Side-chain replacements in a minibinder against a DUF4440 domain-containing protein

A phenylalanine on a β-strand is the most distinctive residue of the site studied here, on a DUF4440 domain-containing protein. It belongs to a sheet surface that mixes aliphatic side chains with polar and charged ones. The starting design, a 66-residue minibinder, laid two helices against this surface.

Target sequence: MDETADEREIRELHEAGDRALMSADLKALSRIFAEDYVQHNESGKAFTKHNVLNNFRTGAIRYPSIVSTGRAIRVFGDMAVVNGSESDVVEAGGKRFEVRYVYLDVLLKRGGKWQLVASQLARSGE

Starting binder sequence: STPEEESRILHQAIRVFGGYIEINPGKIDKAEVLRKLNSLLKAGKDLKDKEAIAMAEKQIRNVKAL

Structure prediction before any mutation:
């Protein structure tokens, strides 16, 4: 099964995103998240790009480990959806804990580049 | 992938994209968003997925009202 150029770019973007999250690389994260990026958690609370970046800047959250356990990419022209799952180690609130997530990302192709514009995450179990 | 799996993914895509639109009404490019919604609508029609068609059409109406 051959991966298309769009699928490869989207996969590489997600792999770079995981590395950037684990290293708290604000520059990389700022390039990956679209300016209009919004993230929703399981309870429906929304976080902007600036909220997410600020949590890393201040050290409010760290991800010592992110392990992708599944990623399915579906391209609809210049829009794409990624359904994924991951097992993360999180440091927040002075605590370190494991969380398993399922997520759905929406990406748009703008100026020939894929950008992450929306994410919804939910815990998949303990 | 099966048509049922394709429909499930399409429904999720429309819901998540709808949330993006709802949170960012002043920041969205209306023409861009309508093009994306029409692509999702086309995917729904190709699958003969009446629910996806209705969901996409609802989002199109919402965007046009902004």
């Amino acid at each position: 099964m051959d991966e298309t150029a769009d699928e490869r770019e989207i996969r590489e973007l997600h792999e770079a995103g995981d590395r950037a999250l684990m290293s708290a690389d604000l520059k990389a994260l700022s390039r990956i998240f679209a300016e209009d990026y919004v993230q929703h958690n399981e309870s429906g609370k929304a976080f902007t790009k600036h909220n997410v970046l600020n949590n890393f800047r201040t050290g409010a959250i760290r991800y010592p480990s992110i392990v992708s356990t599944g990623r399915a990419i579906r391209v609809f022209g210049d829009m794409a959806v990624v359904n994924g799952s991951e097992s993360d180690v999180v440091e927040a609130g002075g605590k370190r804990f494991e969380v398993r997530y399922v997520y759905l990302d929406v990406l748009l192709k703008r100026g020939g580049k894929w950008q992450l514009v929306a994410s919804q995450l939910a815990r998949s179990g303990e | 992938s099966t048509p049922e799996e394709e429909s499930r993914i399409l429904h999720q895509a429309i819901r998540v994209f709808g949330g993006y639109i709802e949170i960012n009404p002043g920041k969205i490019d209306k023409a861009e968003v309508l093009r994306k919604l029409n692509s999702l609508l086309k995917a729904g029609k190709d699958l003969k997925d009446k629910e996806a068609i209705a969901m996409a059409e609802k989002q199109i109406r919402n965007v046009k009202a902004l």

All structures and binding changes described here were predicted by computation, and none was measured. Each variant was made from, and compared with, the best binder up to that point, termed the parent sequence.

(1) A43M replaced a helix 2 alanine that rested against the target's Phe76. Binding with this replacement was predicted to improve, and the variant became the parent sequence. Methionine kept the contact, perhaps covering more of the ring, and the binder's Val16 gained a contact with target Ser119.

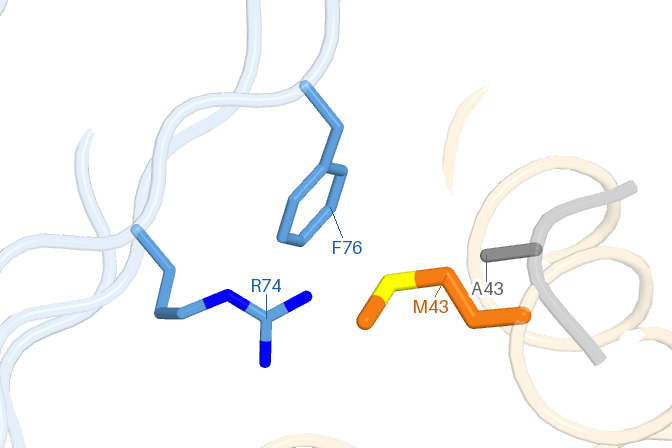
A43M beside target Arg74 and Phe76, with the old side chain in gray, the new one in orange and target residues in blue. Throughout, dashed lines are the polar contacts of just the one model drawn; the description keeps to bonds found in a majority of the models.

(2) Y20F removed the hydroxyl from a helix 1 tyrosine that hydrogen-bonded to target Asp36 and lay against Val38 and Val117. Predicted affinity decreased, and the replacement was dropped. The variant could not be placed on the target with confidence. A rigid ring lacking its polar tip may be a poor neighbour for the aspartate.

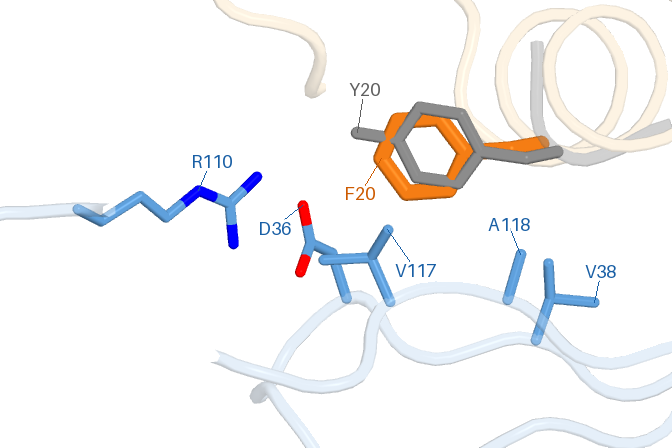
Y20F with target Asp36, Val38, Arg110, Val117 and Ala118.

(3) E32W replaced the helix 2 glutamate that formed a salt bridge with target Arg110. Our model estimated that it greatly diminished binding, so the parent sequence stood. No reliable bound structure emerged, but the lost charge pair and the bulk of the indole are both plausible causes.

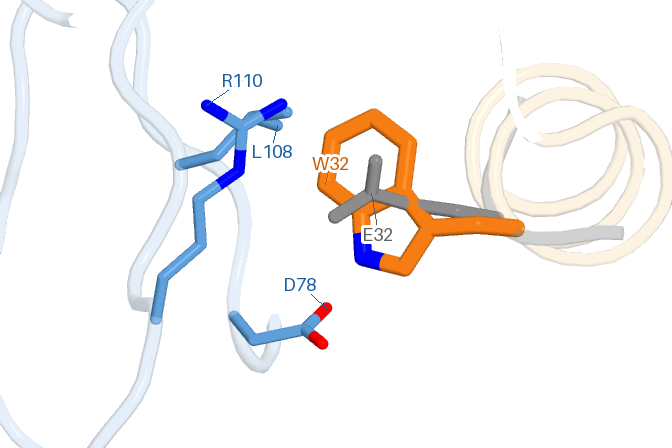
E32W, laid onto the pose of the parent sequence, with target Asp78, Leu108 and Arg110.

(4) E6G and L40A altered a helix 1 glutamate paired with target Arg74 and a helix 2 leucine touching target Phe76 and Met79. Computed binding with the pair worsened sharply, and neither was kept. The binder's placement became uncertain. Loss of the salt bridge, a helix loosened by glycine or reduced hydrophobic contact could each have contributed.

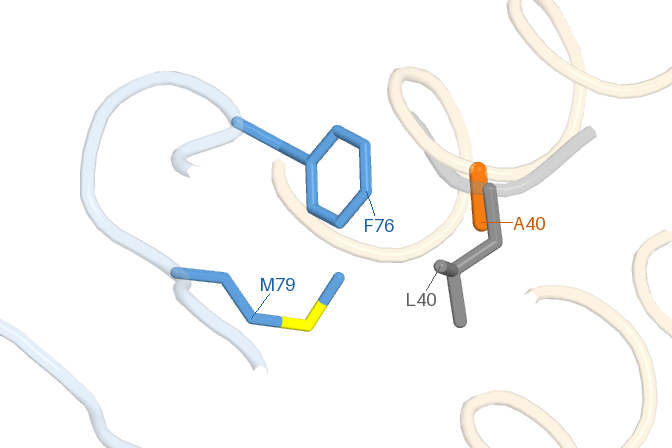
L40A with target Phe76 and Met79.

(5) G19K put lysine in place of a helix 1 glycine that only grazed target His40. Relative to the parent sequence, modelled affinity fell, and the variant was set aside. Lysine lay against His40 and hydrogen-bonded to target Gln120, but binder Val16 lost target Ser119 and binder Leu40 lost target Phe76. The long side chain may have made its contacts at the expense of packing elsewhere.

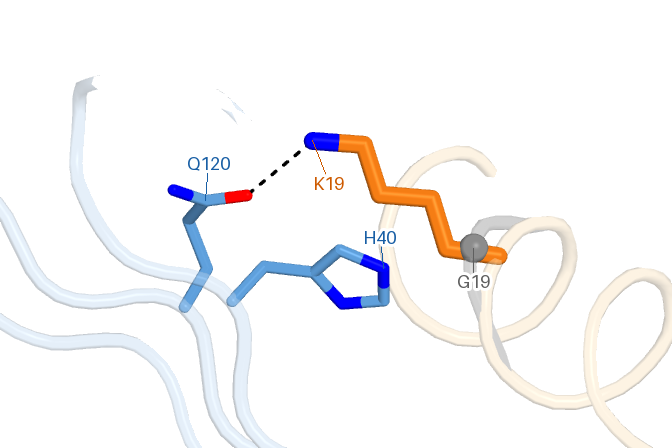
G19K with target His40 and Gln120.

(6) F17Y and I23F changed two helix 1 residues, a phenylalanine on target Met79 and Val106 and an isoleucine on target Val38 and Ala46. The model estimated that they boosted binding greatly, and both were carried forward. Each new side chain kept the old partners, and Phe23 also reached target Thr48, although binder Leu40 lost target Phe76. Wider coverage of the sheet may explain the gain, but this variant alone could not apportion the credit.

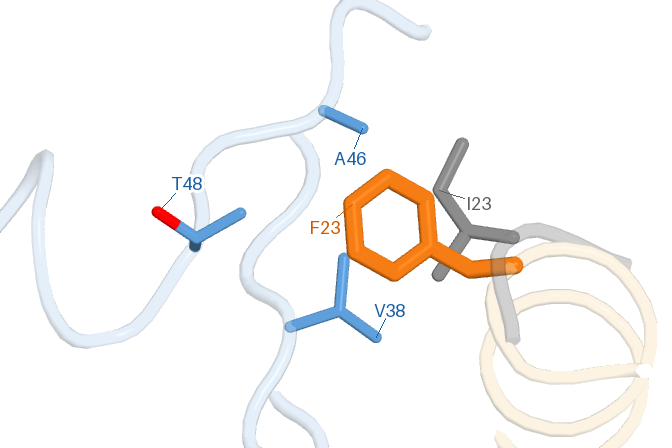
I23F with target Val38, Ala46 and Thr48.

(7) S39V and M43A, both in helix 2, replaced a serine with no consistent target contact and the methionine lying on target Phe76. Binding was predicted to improve markedly, and the pair entered the parent sequence. Val39 and the restored Ala43 both touched Phe76, while binder Lys36 ceased to pack against target Asp78. Valine may have supplied enough nonpolar surface to make the methionine unnecessary, though neither replacement was tested separately.

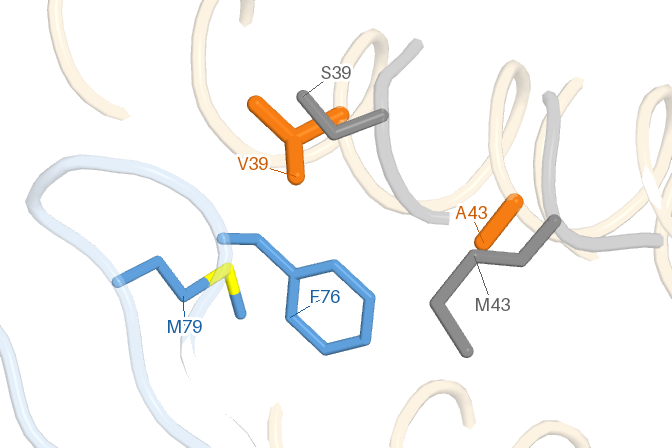
M43A and S39V with target Phe76 and Met79.

(8) N24K and E32K replaced a loop asparagine that brushed target Asp36 and the glutamate paired with target Arg110. Computed affinity following these replacements decreased steeply, and both were discarded. Lys24 formed a salt bridge with Asp36 but sat near the like charge of Arg110, and Lys32 found no lasting partner. Repulsion and the lost pairing with Arg110 probably outweighed both the new bridge and an added contact between binder Tyr20 and target Ala118.

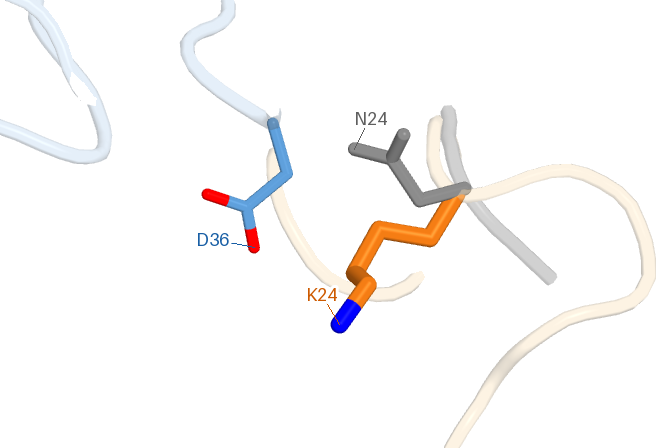
N24K with target Asp36.

(9) G19A and Y20M changed the glycine near target His40 and the tyrosine that now hydrogen-bonded to target Asp36 and Arg110 and touched Val38. By the model's estimate binding was essentially unchanged, and the parent sequence was retained. Ala19 met His40, and Met20 lay on target Val38, Val117 and Ala118. Binder Gln12 gained a hydrogen bond to target Gln120, and binder Tyr17 gained contacts with target Val106 and Val117. These additions may have offset the lost hydrogen bonds of Tyr20.

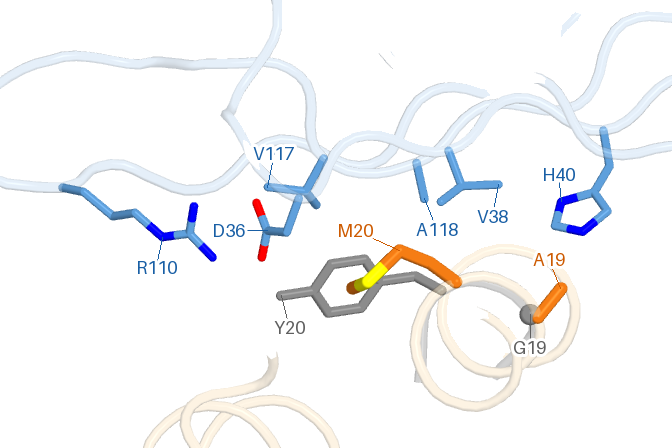
Y20M and G19A with target Asp36, Val38, His40, Arg110, Val117 and Ala118.

(10) K36A shortened a helix 2 lysine that formed a salt bridge with target Asp78 and lay across Met79 and Leu108. Predicted binding improved, and the replacement was adopted. Ala36 touched only Met79, but in helix 1, Gln12 gained a hydrogen bond to target Gln120, Val16 met that same residue, and Tyr17 reached target Val106. Removing the long side chain may have let helix 1 settle more closely, which could be worth more than the salt bridge.

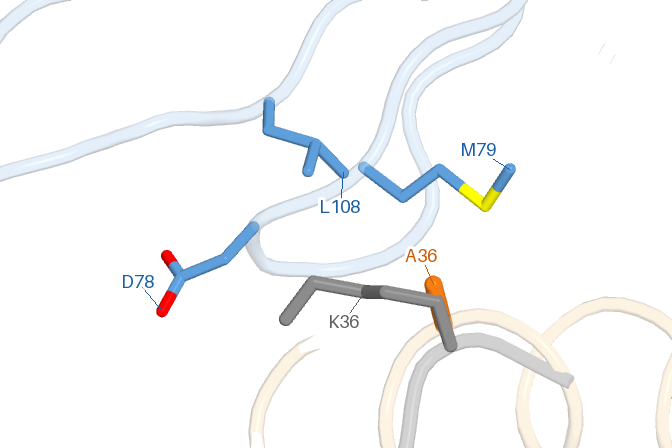
K36A with target Asp78, Met79 and Leu108.

(11) Y17F restored phenylalanine where tyrosine rested on target Met79 and Val106. Modelled affinity was maintained, and tyrosine stayed in the parent sequence. Phe17 kept both partners and added target Leu108; elsewhere, binder Glu32 gained packing against target Arg110 and binder Val39 lost target Met79. The hydroxyl thus seemed dispensable, which points to I23F as the likelier source of the gain in variant 6.

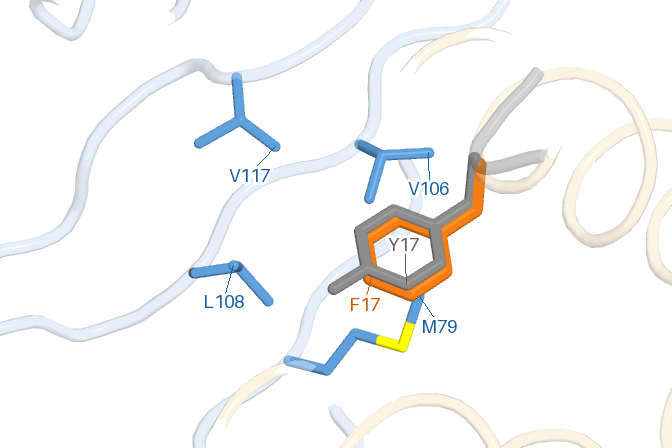
Y17F with target Met79, Val106, Leu108 and Val117.

(12) V16N and N24H replaced a helix 1 valine seated among target Leu104, Val106, Ala118, Ser119 and Gln120, and the loop asparagine beside target Asp36. Our model estimated that binding was much diminished, and neither was kept. The binder shifted, with Asn16 retaining only Leu104 and His24 touching Asp36 and hydrogen-bonding to its backbone. A polar amide probably suits the valine's largely nonpolar seat poorly, although the histidine may also have contributed.

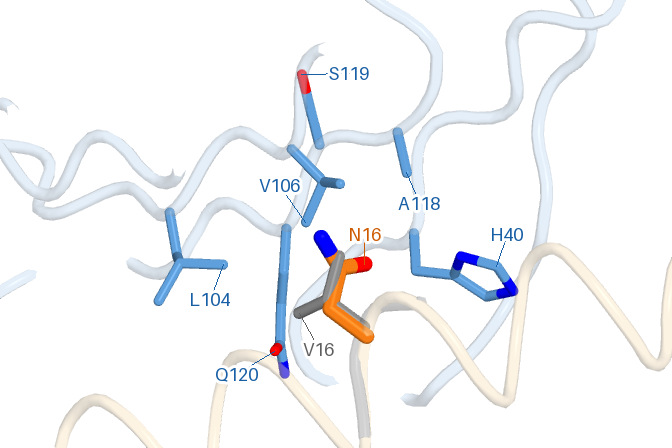
V16N with target His40, Leu104, Val106, Ala118, Ser119 and Gln120.

(13) I9V trimmed a helix 1 isoleucine in contact with target Arg74 and Asn83. Binding was predicted to hold, and the parent sequence was left as it was. Valine reached the same residues, suggesting that the extra carbon of isoleucine added little.

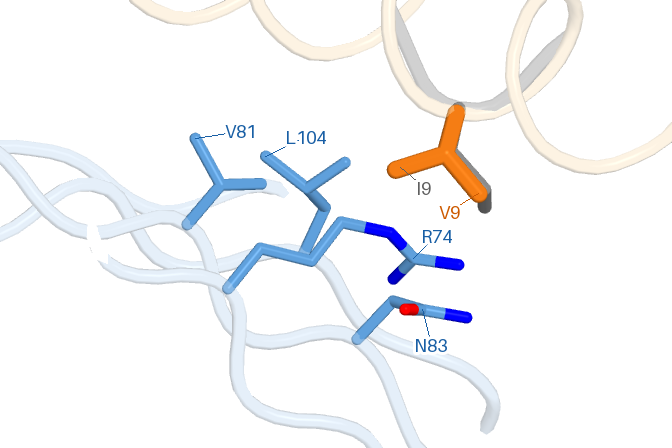
I9V with target Arg74, Val81, Asn83 and Leu104.

(14) E6Q and V16Q placed glutamine at the glutamate paired with target Arg74 and at the valine seated on target Leu104, Val106 and Ala118 through Gln120. Predicted affinity fell far below that of the parent sequence, and the variant was dropped. No dependable complex was obtained. As in variant 12, an amide at binder position 16 was suspect, but the simultaneous loss of charge at position 6 prevented a clean attribution.

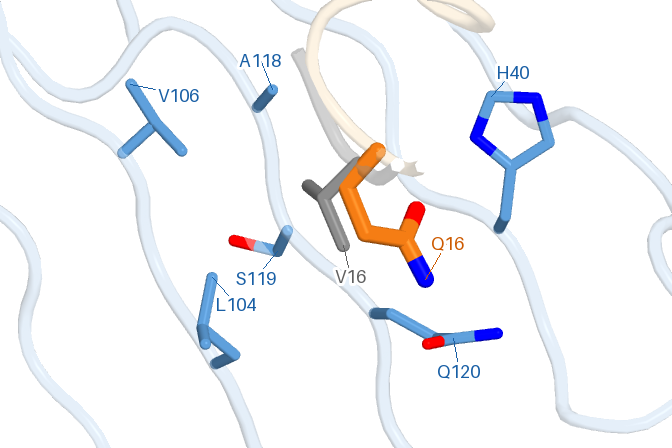
V16Q, laid onto the pose of the parent sequence, with target His40, Leu104, Val106, Ala118, Ser119 and Gln120.

(15) Q12H and V39R replaced a helix 1 glutamine that touched target Leu104 and hydrogen-bonded to Gln120, and the valine on target Phe76 and Met79. The model indicated no appreciable change in binding, and neither was adopted. Both new residues preserved those contacts. Binder Arg39 and Arg35 formed salt bridges with target Asp78, and binder Ala43 regained target Phe76, while binder Val16 lost target Gln120. The new charge pairs apparently brought little net benefit.

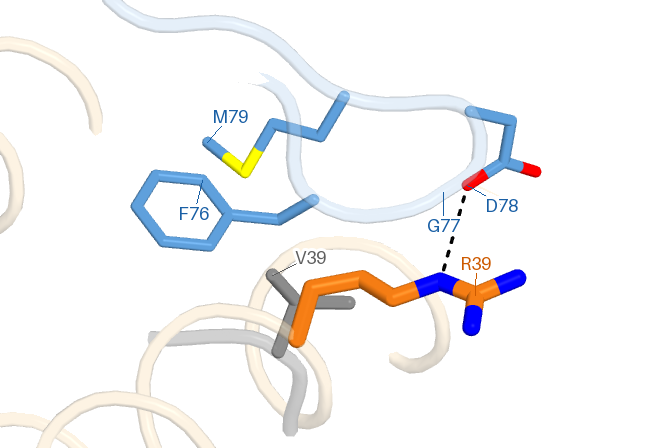
V39R with target Phe76, Gly77, Asp78 and Met79.

(16) Q12H alone replaced the glutamine contacting target Leu104 and Gln120. Computed binding held steady, so glutamine remained. Histidine reproduced the packing and the hydrogen bond, though binder Val16 again lost Gln120. Either polar side chain seemed able to fill this role.

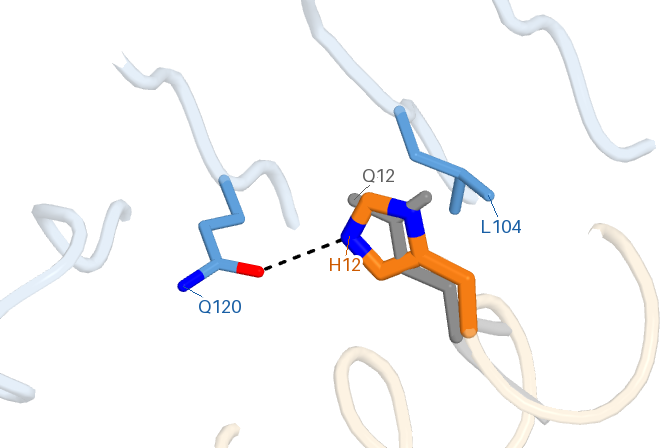
Q12H with target Leu104 and Gln120.

(17) H11R and Q12H changed a helix 1 histidine with no persistent target contact, together with the glutamine on target Leu104 and Gln120. Expected affinity was maintained, and the parent sequence stood. Arg11 likewise found no partner, and the other contacts changed as in variant 16. Binder position 11 probably lies outside the interface.

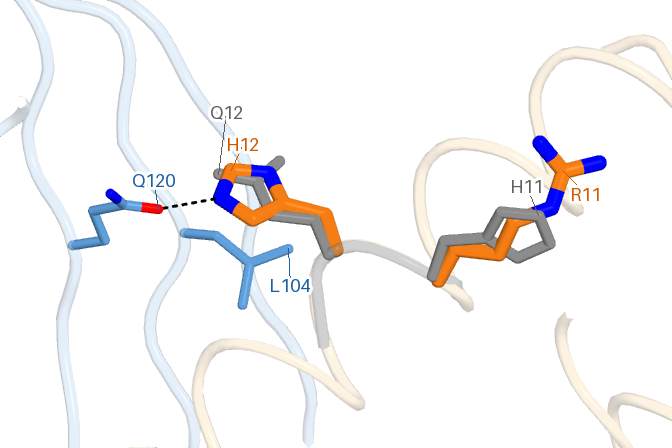
Q12H and H11R with target Leu104 and Gln120.

(18) L40G removed the helix 2 side chain that lay against target Met79. Our model estimated that this diminished binding, and leucine was retained. Gly40 made no stable contact, and the binder's Tyr17 and Ala36 also lost Met79. Leucine may hold together a hydrophobic cluster around the methionine, and glycine may additionally weaken the helix.

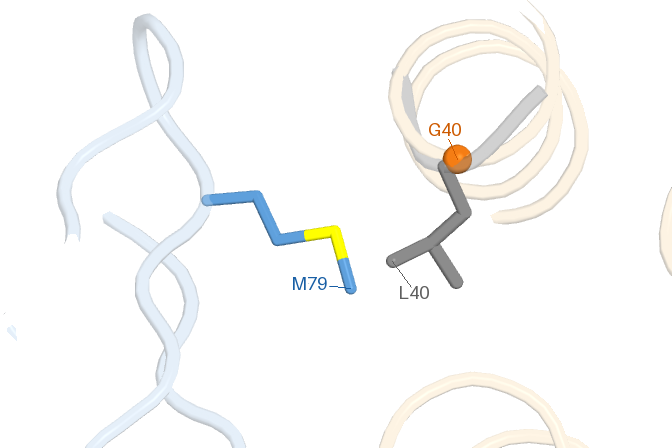
L40G with target Met79.

(19) V39R alone replaced the valine on target Phe76 and Met79. Binding with arginine was predicted to hold, and the replacement was not carried forward. Arg39 left Met79 but touched target Phe76 and Gly77 and hydrogen-bonded to the Phe76 backbone. It and binder Arg35 formed salt bridges with target Asp78, and binder Ala43 regained Phe76. The cost of desolvating and ordering the arginines may have cancelled these gains.

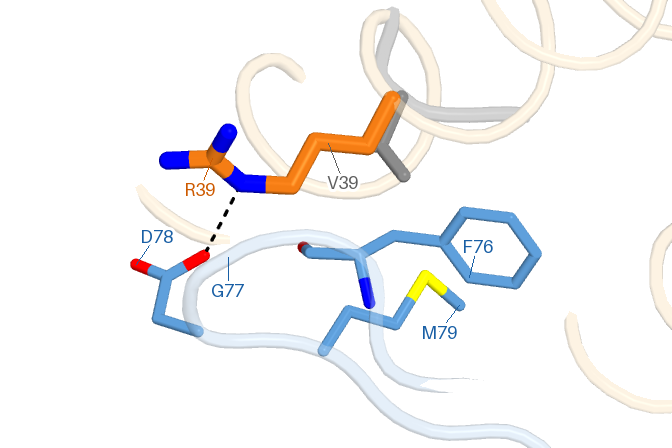
V39R with target Phe76, Gly77, Asp78 and Met79.

The best design overall was variant 10, which differed from the start by F17Y, I23F, K36A and S39V, position 43 having returned to alanine. It was predicted to bind far better than the starting design, and its interface was modelled with confidence.

Final binder sequence: STPEEESRILHQAIRVYGGYIEFNPGKIDKAEVLRALNVLLKAGKDLKDKEAIAMAEKQIRNVKAL

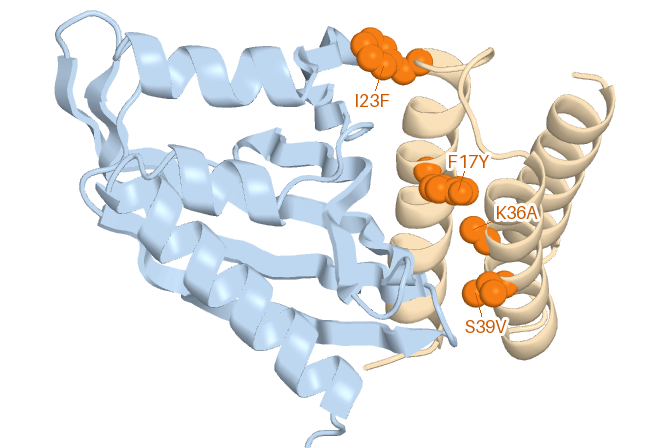
The whole final complex, with the target in pale blue, the binder in pale orange and the side chains that differ from the start as orange spheres.

The predictions favor a binder that covers the target's sheet with well-fitted nonpolar side chains. On helix 1, this means a compact hydrophobic residue at 16 for target Leu104 and Val106, tyrosine or phenylalanine at 17 for target Met79, and probably an aromatic ring at 23 spanning target Val38, Ala46 and Thr48. On helix 2, they favor a small residue at 36, a side chain at 39 that reaches target Phe76, and leucine at 40 against Met79.

Among the binder's polar contacts, the predictions support keeping Glu32 opposite target Arg110, tyrosine over phenylalanine at 20 beside target Asp36, and glutamine or histidine at 12 for target Gln120. Binder Glu6 opposite target Arg74 may also matter, though it was never replaced alone. They argue against lysine at 19, glycine at 40, tryptophan at 32 and, on the evidence of paired replacements, amides at 16 and positive charge near Arg110. Salt bridges to target Asp78 offered no predicted advantage over simple nonpolar packing.